# Recognizing a Mixed Surface on a Bacterial Fido Domain

The site considered here, on a bacterial Fido domain-containing protein, posed a problem of mixed chemistry. Its helices presented aliphatic side chains interspersed with arginines, histidines and a glutamate, so a binder had to cover nonpolar surface while accommodating the polar groups beside it.

Target sequence: MKVNYVVIDEVFAIHERMLNIGGGRQGIRDFTLIHSAIERPKATFAQKDLYPSIWLKAAAIIQSLVRNHLFNDGNKRTALATTVRFLHINGYKIAASHKEIVDFTLNIQKKNFHFEDISTWLKKNSCRVQPCKANIFRAAARGS

Starting sequence of the 67-residue minibinder: QNPLSAFFRPGDEASDAFAVRLALFAFEGSGKSPEEIAEAFAREFGLTPSQRRLVEAALREAEAEER

The two are predicted to dock like this:
């Protein structure tokens, strides 16, 4: 399985842009932890992938970005945007509502989710990005 | 330099969904109107006019649901 990874320059650009748009104080609190968070999904042990699924890799990213104080402001926004980007470049999108994603992030932040709960949520609430012709045809068939 | 300028492909449903998601994250708690966010988002991420309209519509729906 070939996995496409978000690079640290994208994370900094996402953070800067999101704050320019929606507000908040610019600034990096801990560059080393940001770098560690972005490298975490690539980790191996004994030449085996420590996070062998897209869902475990995404969970590693969002957990690290949400639970650490990496930026002055915009930590949750940056964590969510980075996670959505990671899924997107690997062929997935989160299908949950905005409110459900926000609640999911709060559960991570409050440590109500163990690591496996995070990956399970992402797997259950994501779908492939390719258009679903069945949904389009089902809606049209009902209208005819 | 904007390393994100290639994030959003015109006419690609996945790119449009991605843009809407990020715009919602920027909108929440901002205190700005959907129009202000959509304009700034389009400028910062290089959206097409059709993507900007899509983003603004999604933000207006989110604003209306909070009432």
């Amino acid at each position: 399985m070939k996995v496409n990874y978000v690079v640290i320059d994208e994370v900094f650009a996402i953070h800067e842009r999101m704050l320019n748009i929606g507000g908040g104080r610019q600034g990096i609190r801990d560059f080393t932890l940001i770098h560690s968070a972005i490298e975490r999904p690539k980790a191996t042990f004994a030449q085996k992938d420590l996070y062998p699924s897209i869902w475990l890799k995404a969970a590693a990213i969002i957990q690290s970005l949400v639970r650490n104080h990496l930026f002055n402001d915009g930590n949750k926004r940056t964590a969510l945007a980075t996670t959505v980007r990671f899924l997107h470049i690997n062929g997935y999108k989160i299908a949950a509502s905005h409110k459900e994603i926000v609640d999911f992030t709060l559960n991570i932040q409050k440590k109500n989710f163990h690591f496996e709960d995070i990956s399970t949520w992402l797997k259950k609430n994501s779908c492939r990005v390719q258009p679903c012709k069945a949904n389009i045809f089902r809606a049209a068939a009902r209208g005819s | 330099q904007n390393p994100l300028s290639a994030f959003f492909r015109p006419g690609d449903e996945a790119s449009d969904a991605f843009a809407v998601r990020l715009a919602l994250f920027a909108f929440e708690g901002s205190g700005k109107s959907p129009e202000e966010i959509a304009e700034a988002f389009a400028r910062e991420f290089g959206l097409t006019p059709s993507q900007r309209r899509l983003v603004e519509a999604a933000l207006r729906e989110a604003e209306a649901e909070e009432r």

All structures and outcomes below came from prediction rather than measurement, and real binding may differ. Each trial made one mutation in the binder and was compared with the baseline, the leading design at that point.

## Trial 1: Phe7→Tyr

Phe7, in the binder's N-terminal loop, lay against the target's Glu10, Ile14 and Arg85. Tyrosine proved superior by the score, and this variant became the baseline. The ring gave up Ile14 but stayed beside the other residues and formed a hydrogen bond to Glu10. A hydroxyl probably suited these charged surroundings better than a bare ring edge.

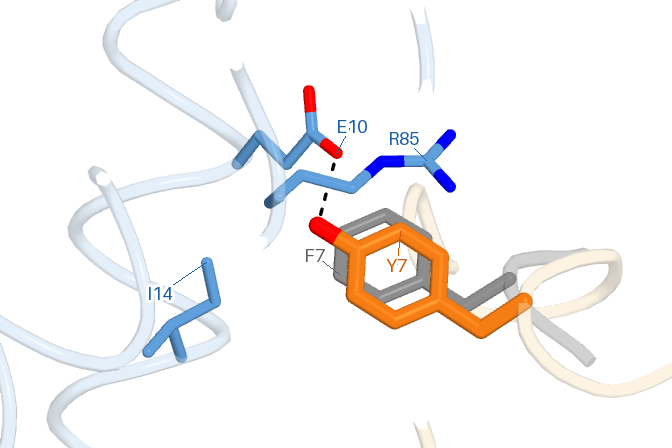
Phe7→Tyr beside target Glu10, Ile14 and Arg85, with the old side chain gray, the new one orange and target residues blue. In every panel, a dashed line is a polar contact in that particular model; the description keeps to bonds found in a majority of the models.

## Trial 2: Arg21→His

From the binder's first helix, Arg21 touched target Val84 and Ile101 and hydrogen-bonded to the backbone of Ile94 and Ala96. By the score, histidine was far inferior. It kept Val84 and the bond to Ile94 but reached neither Ala96 nor Ile101, and a new salt bridge from binder Glu13 to target Lys93 did not compensate. The rigid ring may have retained awkward bulk without arginine's reach.

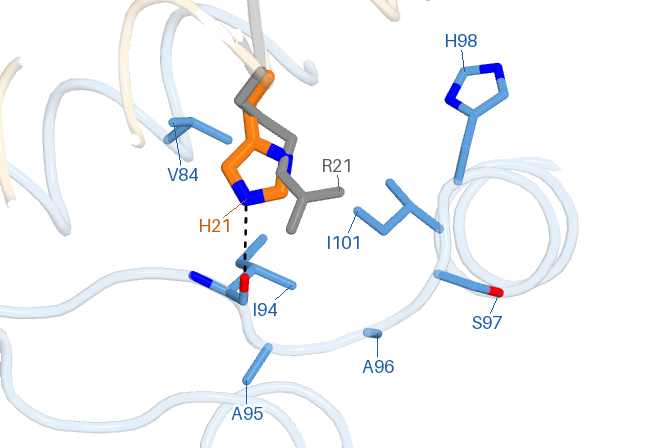
Arg21→His near target Val84, Ile94, Ala96 and Ile101.

## Trial 3: Leu22→Val

Leu22, also in the first helix, rested on the target's Ala81 and Val84. The variant was markedly inferior by the score. It could not be placed reliably on the target, leaving no contacts to interpret. Valine branches close to the backbone, which may have disturbed the helix or its fit.

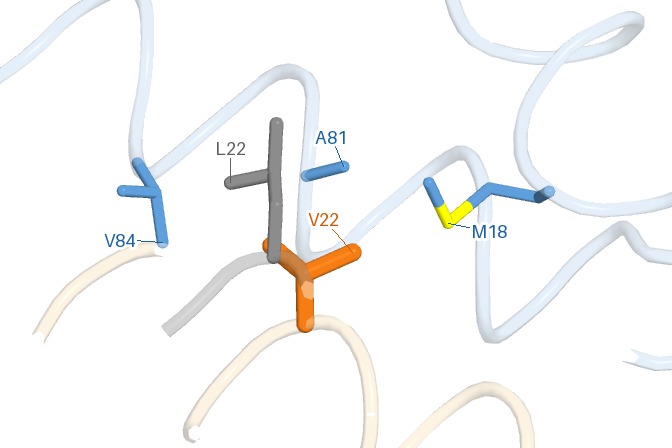
Leu22→Val with target Met18, Ala81 and Val84.

## Trial 4: Gly11→Tyr

Gly11 lay in the binder's N-terminal loop and had no persistent partner on the target. Tyrosine here was far inferior by the score. It found no lasting partner either, and the binder moved. Some contacts appeared elsewhere, but hydrogen bonds from binder Asn2 to target Arg17 and from binder Tyr7 to target Glu10 disappeared. The loop may have depended on glycine's small size or conformational freedom.

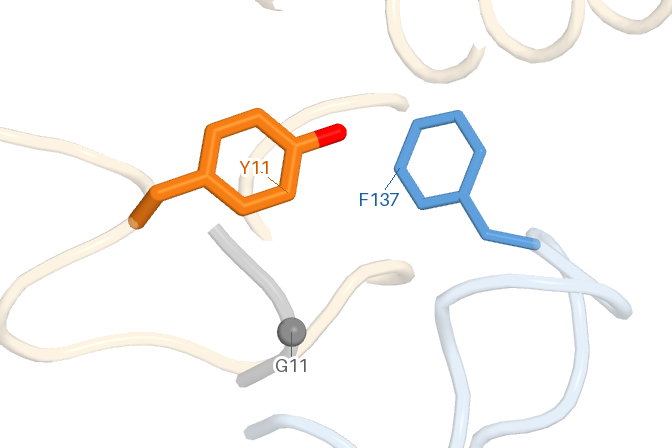
Gly11→Tyr near target Phe137, with the old binder superimposed on the new pose.

## Trial 5: Phe25→Tyr

Phe25 projected from the binder's first helix into a largely nonpolar patch formed by target Leu80, Ala81, Val84, His98 and Ile101. Adding a hydroxyl gave a design greatly inferior by the score. Tyrosine touched the same residues, so the contacts alone did not explain the loss. One possibility was that the hydroxyl was shielded from water without gaining a hydrogen bond.

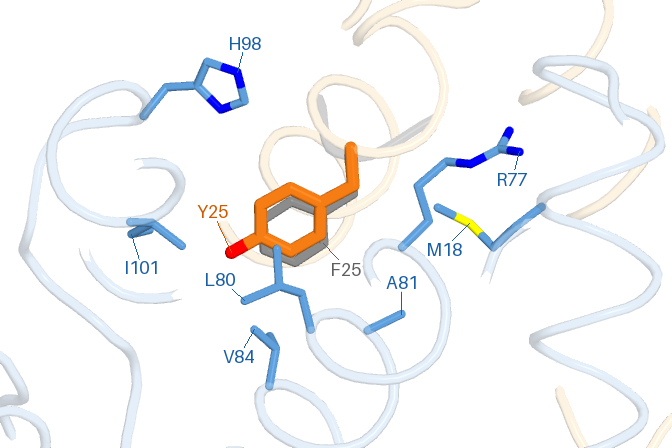
Phe25→Tyr among target Leu80, Ala81, Val84, His98 and Ile101.

## Trial 6: Phe25→Met

Here the same binder phenylalanine, spanning the target from Leu80 to Ile101, was exchanged for a flexible nonpolar chain. The score ranked the result as far inferior. Methionine retained Leu80, Ala81 and Val84 but lost His98 and Ile101. Together with the tyrosine result, this suggested a preference for a broad, rigid ring with no polar substituent.

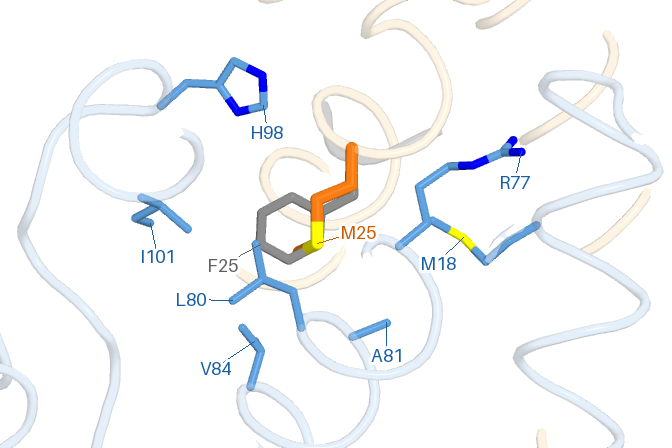
Phe25→Met with target Leu80, Ala81, Val84, His98 and Ile101.

## Trial 7: Glu44→Leu

Glu44, in the binder's second helix, formed a salt bridge with target Arg17, hydrogen-bonded to Asn20 and touched Ile21. Leucine was inferior by a wide margin in the score. A backbone hydrogen bond to Arg17 and the contact with Ile21 survived, but the salt bridge and the bond to Asn20 did not. Nonpolar contact apparently could not replace the carboxylate's polar pairing.

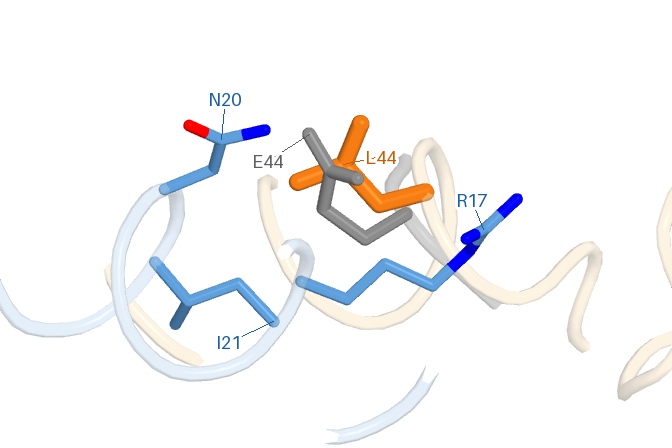
Glu44→Leu facing target Arg17, Asn20 and Ile21.

## Trial 8: Leu24→Thr

Leu24, in the binder's first helix, leaned against the target's His98. With threonine, the design was much inferior by the score, and no dependable binding arrangement emerged. The shorter, polar side chain may have covered the histidine poorly, and its branching may also have weakened the helix.

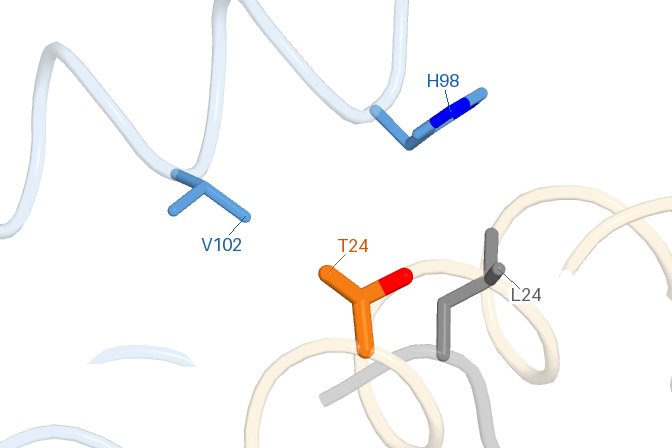
Leu24→Thr beside target His98 and Val102.

## Trial 9: Lys32→Asp

Lys32, in the loop between the binder's first and second helices, hydrogen-bonded to the backbone of target Ile21. The charge reversal was far inferior by the score and left the binder's position uncertain. Target Ile21 lay at the end of a helix, where exposed carbonyl oxygens generally favor a positive donor. A short, negative aspartate would plausibly have been a poor match.

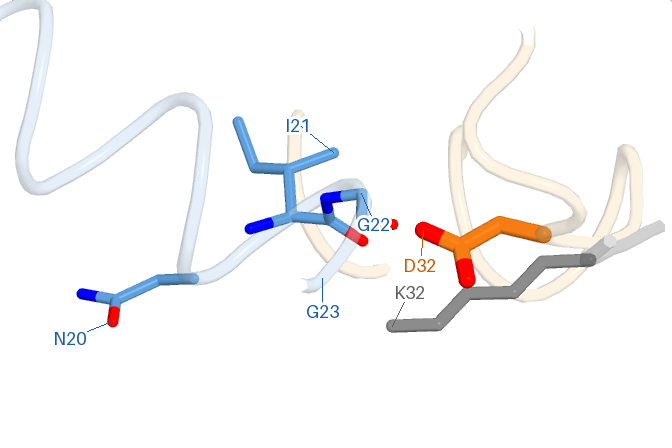
Lys32→Asp near target Asn20, Ile21, Gly22 and Gly23, with the variant superimposed on the earlier design's pose.

## Trial 10: Arg21→Ala

This mutation cut binder Arg21 back to a methyl group, removing the chain that touched target Val84 and Ile101 and bonded to the backbone of Ile94 and Ala96. Alanine was superior by the score and joined Tyr7 in the new baseline.

The binder settled into a different pose, with Ala21 against target His98 and Ile101. Binder Phe25 now lay among target Lys76, Arg77, Leu80, Val102, Thr105 and Leu106. The N-terminal loop also rearranged, and binder Gln1 gained a backbone hydrogen bond to target Arg17. Removing bulk probably let the helix seat itself in a way that neither arginine nor histidine allowed.

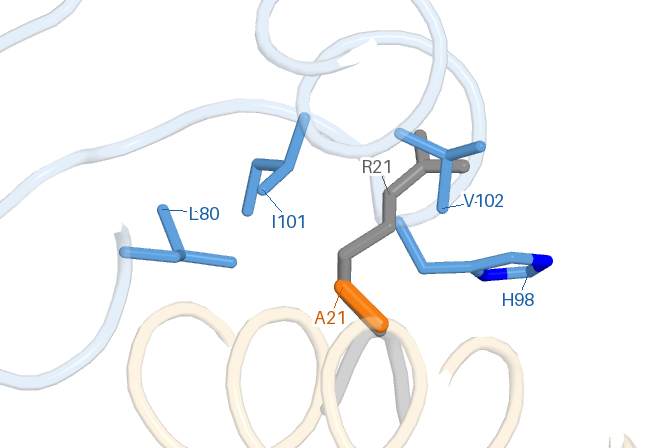
Arg21→Ala near target Leu80, His98, Ile101 and Val102, with the old binder superimposed on the new pose.

## Trial 11: Ala26→Ile

In the new pose, Ala26 of the binder's first helix touched target Arg77. Isoleucine was about equivalent by the score and was not retained. It additionally reached target Met18 and Ile21, but changes elsewhere were mixed: binder Lys32 regained its bond to the target's Ile21 backbone, while binder Glu44 lost its backbone bond to Arg17. Gains and losses may have canceled.

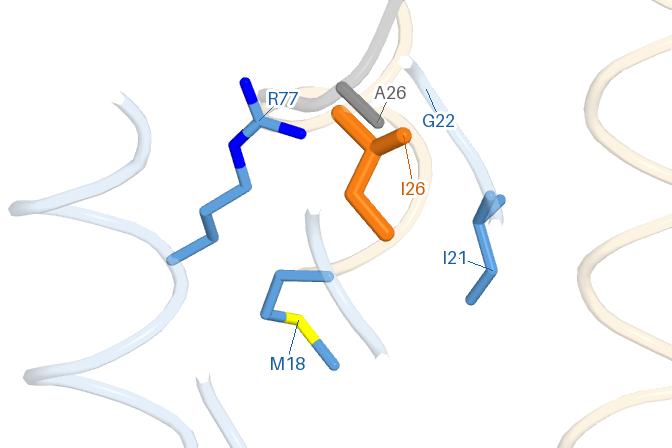
Ala26→Ile with target Met18, Ile21, Gly22 and Arg77.

## Trial 12: Glu44→Arg

Binder Glu44 still held its salt bridge to target Arg17 and its hydrogen bond to Asn20. Reversing its charge produced a far inferior score. Arginine kept the backbone bond to Arg17 and lay against Asn20 and Ile21, but lost the same polar interactions as leucine had. The shared loss pointed to the carboxylate, with repulsion from Arg17 a possible further cost.

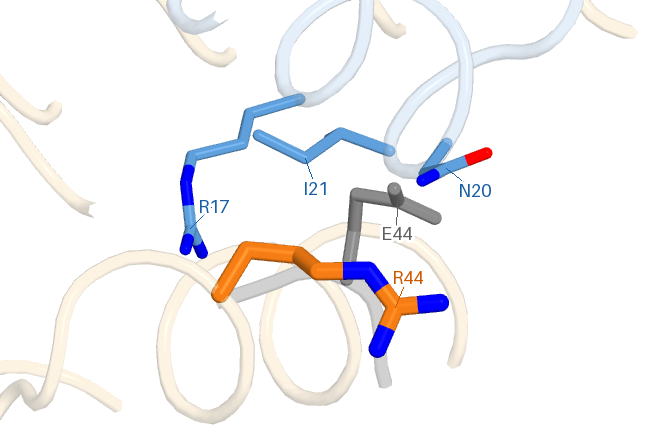
Glu44→Arg facing target Arg17, Asn20 and Ile21.

## Trial 13: Arg52→Glu

Arg52, in the binder's third helix, made no sustained contact with the target. The score found glutamate comparable, and the baseline stood. The new side chain likewise stayed clear of the target, with only minor contact changes elsewhere. Charge seemed to matter little this far from the interface.

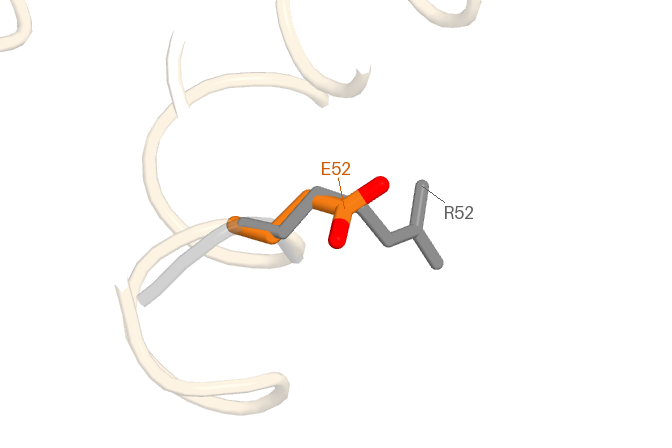
Arg52→Glu, with no target residue near enough to be drawn.

## Trial 14: Tyr7→Phe

Since the change of pose, binder Tyr7 had rested against target Val84, His88 and Lys93. Restoring phenylalanine was inferior by the score, so tyrosine stayed. The ring kept the same neighbors, although binder Ala21 lost touch with target His98. The hydroxyl thus seemed useful even without its earlier bond to Glu10, for reasons the contacts left unclear.

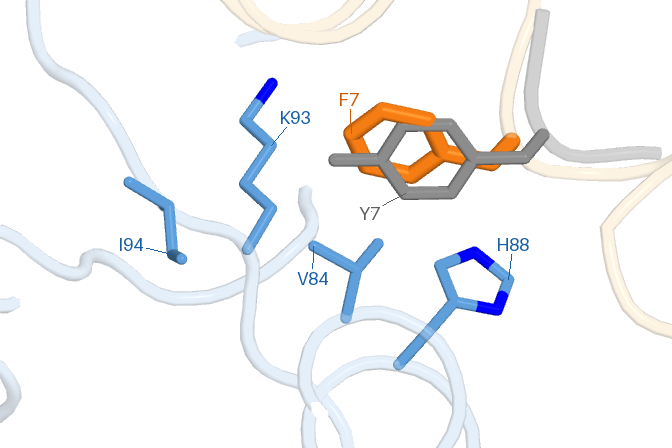
Tyr7→Phe beside target Val84, His88, Lys93 and Ile94.

## Trial 15: Leu22→Ala

Binder Leu22 now contacted target Met18, Arg77 and Leu80. Shortening it left the score essentially unchanged, and leucine was kept. Alanine only grazed those residues, while binder Ser30 gained contact with target Gly22. Leucine's bulk appeared dispensable in this pose. Valine's earlier penalty may therefore have reflected branching more than size, although it was tested on a different baseline.

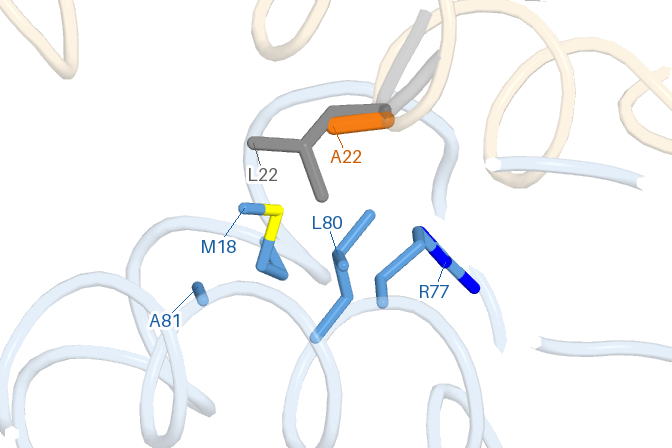
Leu22→Ala with target Met18, Arg77, Leu80 and Ala81.

## Trial 16: Asp12→Trp

Asp12, in the binder's N-terminal loop, formed a salt bridge with target Lys93. By the score, tryptophan was substantially inferior. It made no stable target contact, and the binder shifted, separating its Gln1 and Asn2 from target Arg17 and its Pro3 from Glu10. The lost charge pair, the added bulk or both may have unsettled the loop.

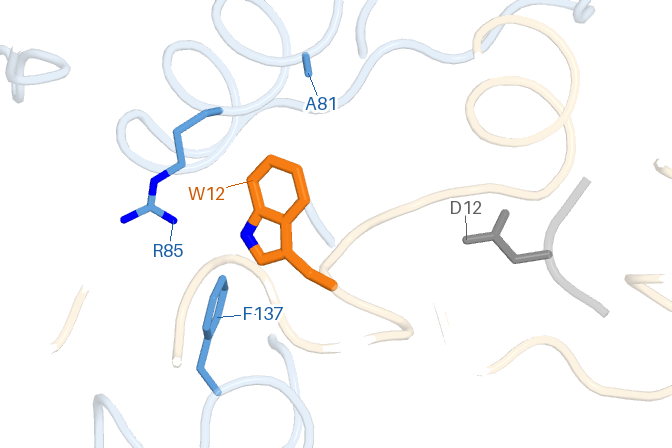
Asp12→Trp near target Ala81, Arg85 and Phe137, with the old binder superimposed on the new pose.

## The resulting design

The best design was that of trial 10, carrying Phe7→Tyr + Arg21→Ala. It was far superior to the start by the score, and its interface was predicted with confidence.

Final sequence: QNPLSAYFRPGDEASDAFAVALALFAFEGSGKSPEEIAEAFAREFGLTPSQRRLVEAALREAEAEER

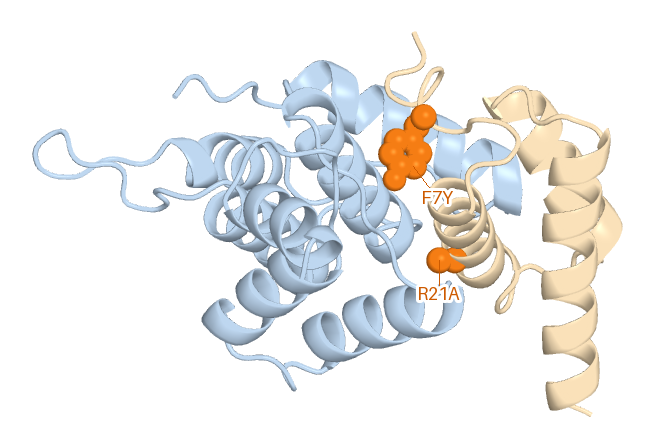
The whole final complex, with the target pale blue, the binder pale orange and the side chains that differ from the start as orange spheres.

## What the predictions favored

Along the binder's first helix, the predictions favored a small alanine at position 21, against target His98 and Ile101, followed by leucine at 24 and phenylalanine at 25, though the latter residues were tested only in the earlier pose. Binder Phe18 added nonpolar cover over target Leu80, Ala81 and Val84, while Ile37, Phe41 and Phe45 gathered around target Ile21; these were never varied. Binder positions 22 and 26 tolerated some change in size without benefit.

Around this core, the preferred binder residues were glutamate at 44 for target Arg17 and Asn20, aspartate at 12 for target Lys93, lysine at 32 near the end of the target's first helix, and tyrosine at 7.

The predictions disfavored large aromatics at binder positions 11 and 12, histidine at 21, branched valine or threonine at 22 and 24 respectively, a hydroxylated or flexible side chain at 25, negative charge at 32, and loss of the carboxylate at 44.